# Single edits to a minibinder against a MoaD/ThiS family protein

The target was a MoaD/ThiS family protein from unclassified Nitrospirota.

Target sequence: MVTVRLLGNLTAANGERVLEWELKEPTSLGQVLLAHQEEIPDVIRLWKETECMFTVGVRIAAESTVVKDGDMVKVTPHNSQFHAADFPFNISSDV

Starting binder sequence: SLLILKKVRDLLKKKLKEAFPEKGEEAQEMADSAYDFTVERKHLFSSASALVSYFYFLMYAMIYGYFDSEEAVEGFEKVFREVVEEVKKELNN

Folding the sequences together gives this model.
């Protein structure tokens, strides 16, 4: 079983925030998501827009990341575009 | 700019162990993962400020997702701010 937890205001089509999917063999995250895409339309939309981040445990995952039985995948809404005003860190830039 | 990012990551890892005593090693691993992810995308950024801000945003999302706690996120934000100020001082303040 691979567990997928949806964070923020993100929910599955059935309203759940935790999904458990059977996994017969190690499989790429992208293939797992597509195999269940009807259950997670909002995740698929955010993924296409590059507006979410996936993690497996303590590591950032990509669509090519292989997931295996017992893994916890977390999906966090994440704006890949950010504005300096949203995060006011000023460090001297030596380019 | 990568030298500055590395200094931020290294100092952050030290402070994360203090801020998250029970899960400090996990938080440190998150920092390494976010650092590597940012370095892989360094060509998208033209300044140290942009790189560090992107790294922060990744870390913020990872801390939020791992701890699922507003207190953890607030603690992380405070620590990250301290790291940035210390690195700025090292650079010539």
């Amino acid at each position: 079983m691979v567990t997928v937890r949806l964070l923020g205001n993100l929910t599955a089509a059935n309203g759940e925030r935790v999904l458990e999917w059977e996994l017969k063999e190690p499989t790429s995250l992208g293939q797992v998501l597509l195999a269940h895409q009807e259950e997670i339309p909002d995740v698929i939309r955010l993924w296409k827009e590059t507006e979410c981040m996936f993690t497996v445990g303590v590591r950032i995952a990509a669509e090519s990341t292989v997931v295996k039985d017992g893994d916890m995948v977390k999906v966090t809404p994440h704006n890949s575009q950010f504005h300096a005003a949203d995060f006011p860190f000023n460090i001297s830039s030596d380019v | 700019s990568l030298l500055i990012l590395k200094k931020v990551r290294d100092l952050l890892k030290k402070k994360l162990k203090e801020a998250f005593p029970e899960k400090g090693e996990e938080a440190q691993e998150m920092a390494d993962s976010a650092y590597d992810f940012t370095v892989e995308r360094k060509h998208l950024f033209s300044s140290a400020s942009a790189l560090v801000s992107y790294f922060y945003f990744l870390m913020y999302a990872m801390i939020y997702g791992y701890f699922d706690s507003e207190e953890a996120v607030e603690g992380f934000e405070k620590v990250f701010r301290e790291v940035v100020e210390e690195v700025k001082k090292e650079l010539n303040n």

All structures were computed, and each effect came from comparing predictions rather than from measurement.

## 1. Y66R

Y66R, in binder helix 3, was expected to reduce affinity sharply relative to the starting design, the first baseline. The tyrosine had packed against target V58, whereas the arginine variant could not be placed reliably on the target. A flexible, charged side chain probably suited this nonpolar contact poorly.

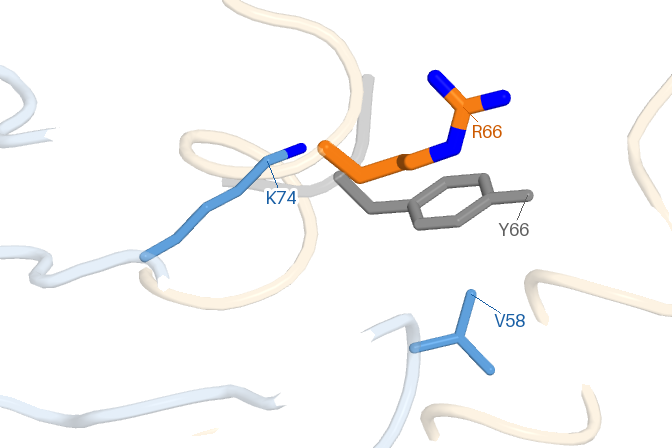
Y66R near target V58 and K74, with the old side chain gray, the new one orange and target residues blue. The close-ups each come from a single predicted structure, whose polar contacts are dashed; a bond that most other predictions lack is treated as absent in the text.

## 2. D68E

The loop edit D68E was expected to enhance affinity and entered the baseline. Aspartate had formed a salt bridge with target R5. Glutamate kept it, added another to target K74 and packed against target R5 and L7, suggesting that an extra methylene gave the acid useful reach. Binder Y66 also gained a backbone hydrogen bond to target K74.

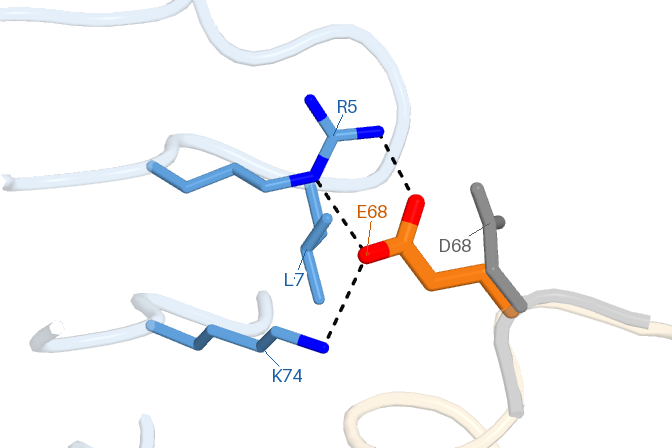
D68E with target R5, L7 and K74.

## 3. A61L

An affinity gain was predicted for A61L, in helix 3, and the edit was kept. Alanine had touched only M53, on a target strand, while leucine also reached H78 in a target loop. The larger nonpolar side chain probably filled spare room between them. Elsewhere, binder D36 formed a salt bridge with target R59.

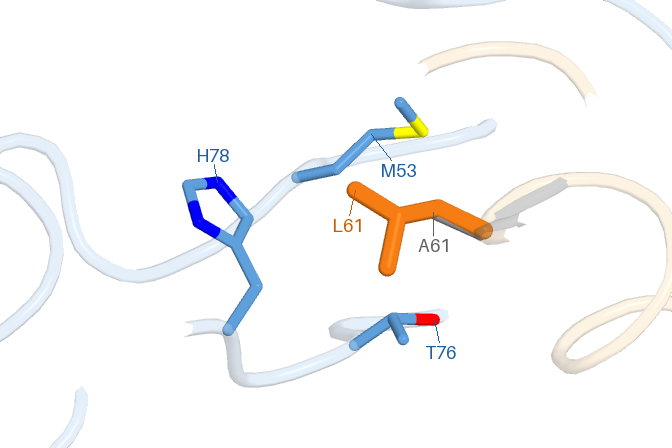
A61L beside target M53, T76 and H78.

## 4. L58I

L58I, also in helix 3, was expected to reduce affinity and was dropped. Leucine had rested against target M53 and I60, which isoleucine only grazed. The two side chains are equal in size, so shape was the likely cause: isoleucine branches closer to the backbone.

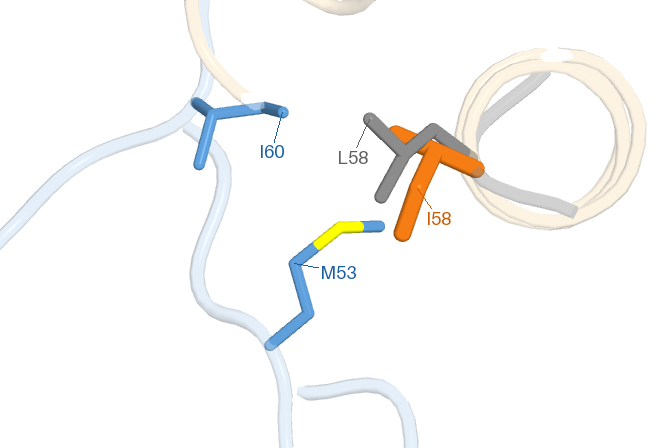
L58I with target M53 and I60.

## 5. Y56L

The helix 3 edit Y56L lowered predicted affinity, leaving the baseline in place. Tyrosine had packed against target F89, whereas leucine met target F87. Binder F57 and Y60 also gained contact with that residue, but binder I4 lost target I91. The aromatic ring may have fitted this phenylalanine-bearing loop better than the smaller leucine.

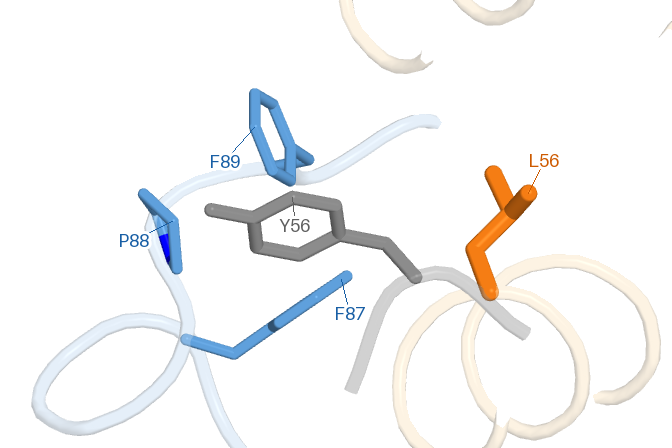
Y56L near target F87, P88 and F89.

## 6. Y66D

A large loss of affinity was expected from Y66D, which was discarded. Tyrosine had covered target V58 and hydrogen-bonded through its backbone to target K74, but aspartate scarcely reached either. Nearby, binder E68 lost its salt bridge to target K74 and its packing on L7. Since both charges fared badly here, the site appeared to favor a broad, uncharged side chain.

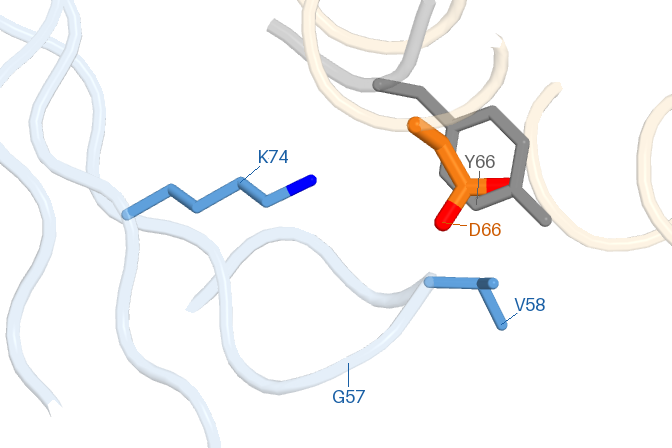
Y66D with target G57, V58 and K74.

## 7. S49L

S49L, in helix 3, was expected to reduce affinity greatly and was not kept. Serine had hydrogen-bonded to the backbone of target I91, while leucine found no stable partner. The binder shifted, and its I4 and V52 both lost hold of target I91. A bulky nonpolar group may have disturbed the seating of this target loop.

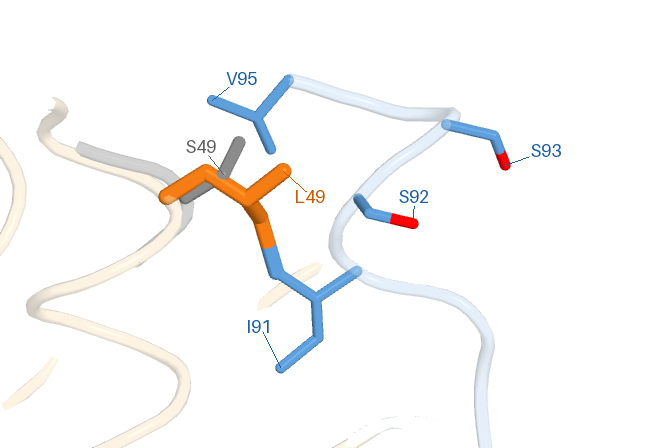
S49L near target I91, S92, S93 and V95, with the old binder overlaid on the new pose.

## 8. F80Q

Predicted affinity was essentially unchanged by F80Q, in helix 4, so the baseline retained phenylalanine. Its ring had packed against target F89, whereas glutamine merely brushed target P88. Binder V52 switched from target I91 to F89, which may have offset the loss, although binder R81 also let go of that ring.

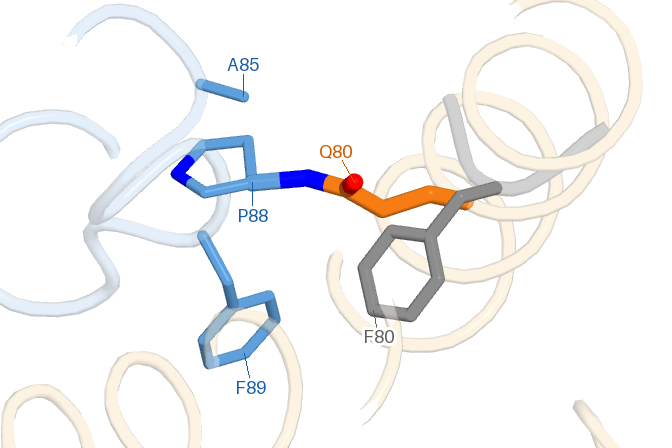
F80Q with target A85, P88 and F89.

## 9. G65L

The helix 3 variant G65L was expected to have much lower affinity and was set aside. Leucine preserved the glycine's backbone hydrogen bond to target K74 and added packing against target L7. However, binder M62, Y64 and Y66 lost interactions with target M53, T76 and K74, respectively. Leucine was probably too large for this close approach.

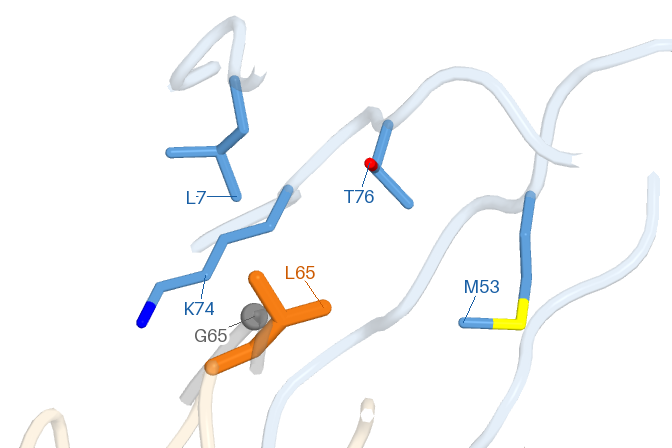
G65L among target L7, M53, K74 and T76.

## 10. E26I

E26I, in helix 2, was expected to reduce affinity substantially, and the baseline stood. Glutamate had packed against target V58, which isoleucine hardly touched despite being more hydrophobic. Binder E68 also lost contact with target L7. Glutamate's longer reach may have mattered, though these changes did not fully explain so large an effect.

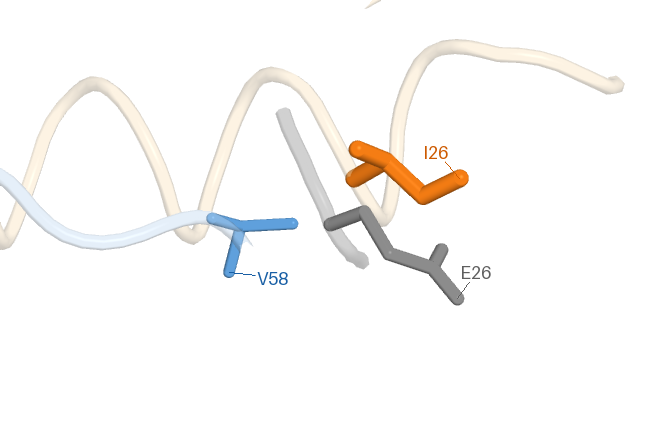
E26I beside target V58.

## 11. A48Y

No appreciable change in affinity was expected from A48Y, in helix 3, and it was not adopted. Alanine had only skimmed target D94, and tyrosine made no lasting target contact. The position seemed too peripheral for an added ring to matter.

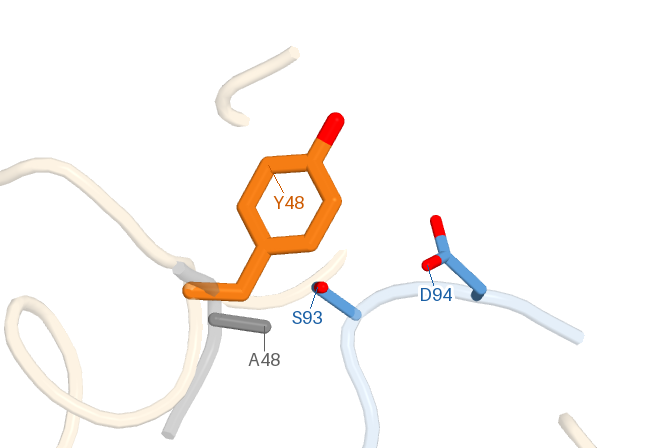
A48Y near target S93 and D94.

## 12. G65A

G65A was expected to enhance affinity and joined D68E and A61L in the baseline. The backbone hydrogen bond to target K74 persisted. Binder Y64 gained packing against target L7 and binder S49 a hydrogen bond to the backbone of target F89, while binder D36 lost its salt bridge to target R59. Alanine favors helices more than glycine does, and may have steadied helix 3 without leucine's crowding.

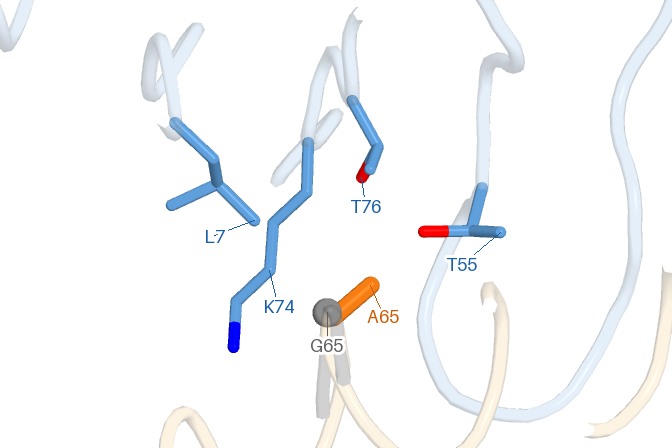
G65A with target L7, T55, K74 and T76.

## 13. A65R

At the same position, A65R caused a steep fall in predicted affinity, so alanine stayed. Alanine's backbone had bonded to target K74, but no dependable binding arrangement emerged with arginine. As with leucine, excess bulk was a plausible cause, perhaps compounded by a positive charge near the target lysine.

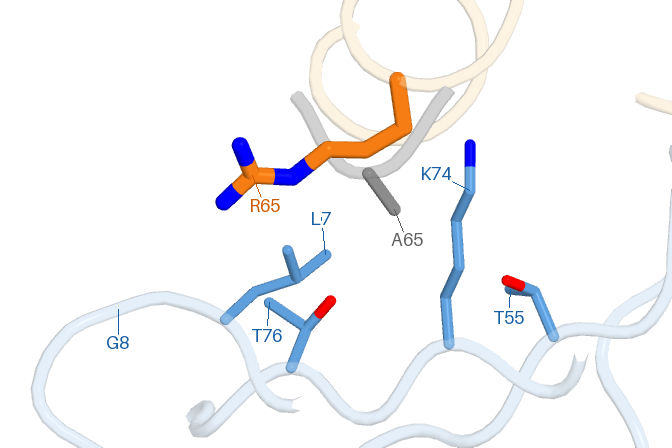
A65R among target L7, G8, T55, K74 and T76.

## 14. S49E

S49E was expected to leave affinity about level and was not carried forward. Serine had hydrogen-bonded to the backbone of target F89 and I91, whereas glutamate made only glancing contact with target F89, N90 and S93. Those bonds therefore appeared dispensable, and the earlier leucine penalty more likely reflected its nonpolar bulk and the shifted binder.

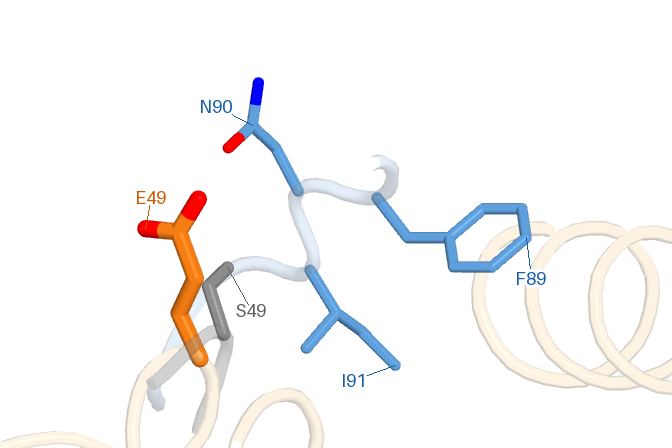
S49E near target F89, N90 and I91.

## 15. E29P

Reduced affinity was expected for E29P, in helix 2, and the baseline was retained. Proline packed against target V58 as glutamate had, but binder E26 lost its contact with that valine. Proline lacks the backbone hydrogen that helices use for bonding, so it may have distorted this segment.

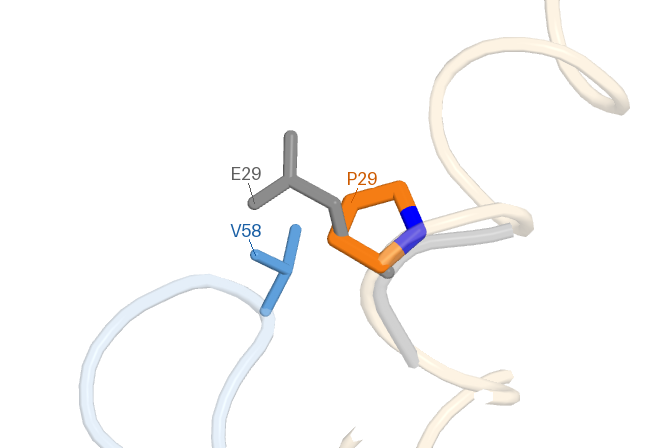
E29P beside target V58.

## 16. E68D

The loop reversion E68D was expected to reduce affinity, and glutamate remained. It had formed salt bridges with target R5 and K74 and packed against L7, while aspartate held no consistent target contact. With the charge unchanged, the result again pointed to side-chain length.

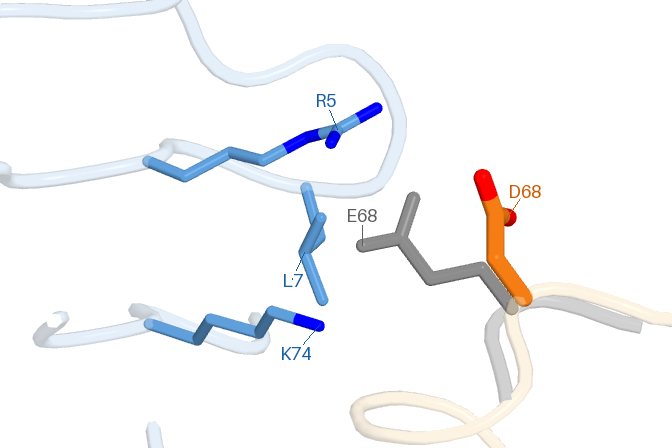
E68D with target R5, L7 and K74.

## Final design and target preferences

The best design combined A61L, G65A and D68E, which together were expected to enhance affinity greatly over the start.

Final binder sequence: SLLILKKVRDLLKKKLKEAFPEKGEEAQEMADSAYDFTVERKHLFSSASALVSYFYFLMYLMIYAYFESEEAVEGFEKVFREVVEEVKKELNN

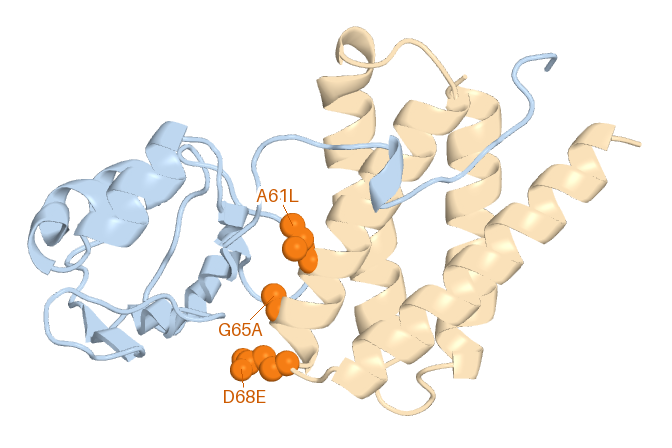
The final complex, with the target pale blue, the binder pale orange and the side chains changed by A61L, G65A and D68E as orange spheres.

The predictions favored a binder whose helix 3 fitted closely against the target's strands and adjoining loops. They preferred leucine at binder positions 58 and 61, against target I60, M53 and H78, and a small alanine at 65, where the backbone bonded to target K74. At binder position 68 they favored glutamate, apparently long enough to span target R5 and K74. Binder Y66 and E26 beside target V58, and binder Y56 against target F87 and F89, outperformed the replacements tried.

The predictions disfavored bulk at binder position 65, charge at 66, isoleucine at 26 or 58, leucine at 49 or 56, and proline at 29. Tyrosine at 48, glutamate at 49 and glutamine at 80 were tolerated without benefit. Overall, they rewarded modest extensions at existing contacts in and just beyond helix 3.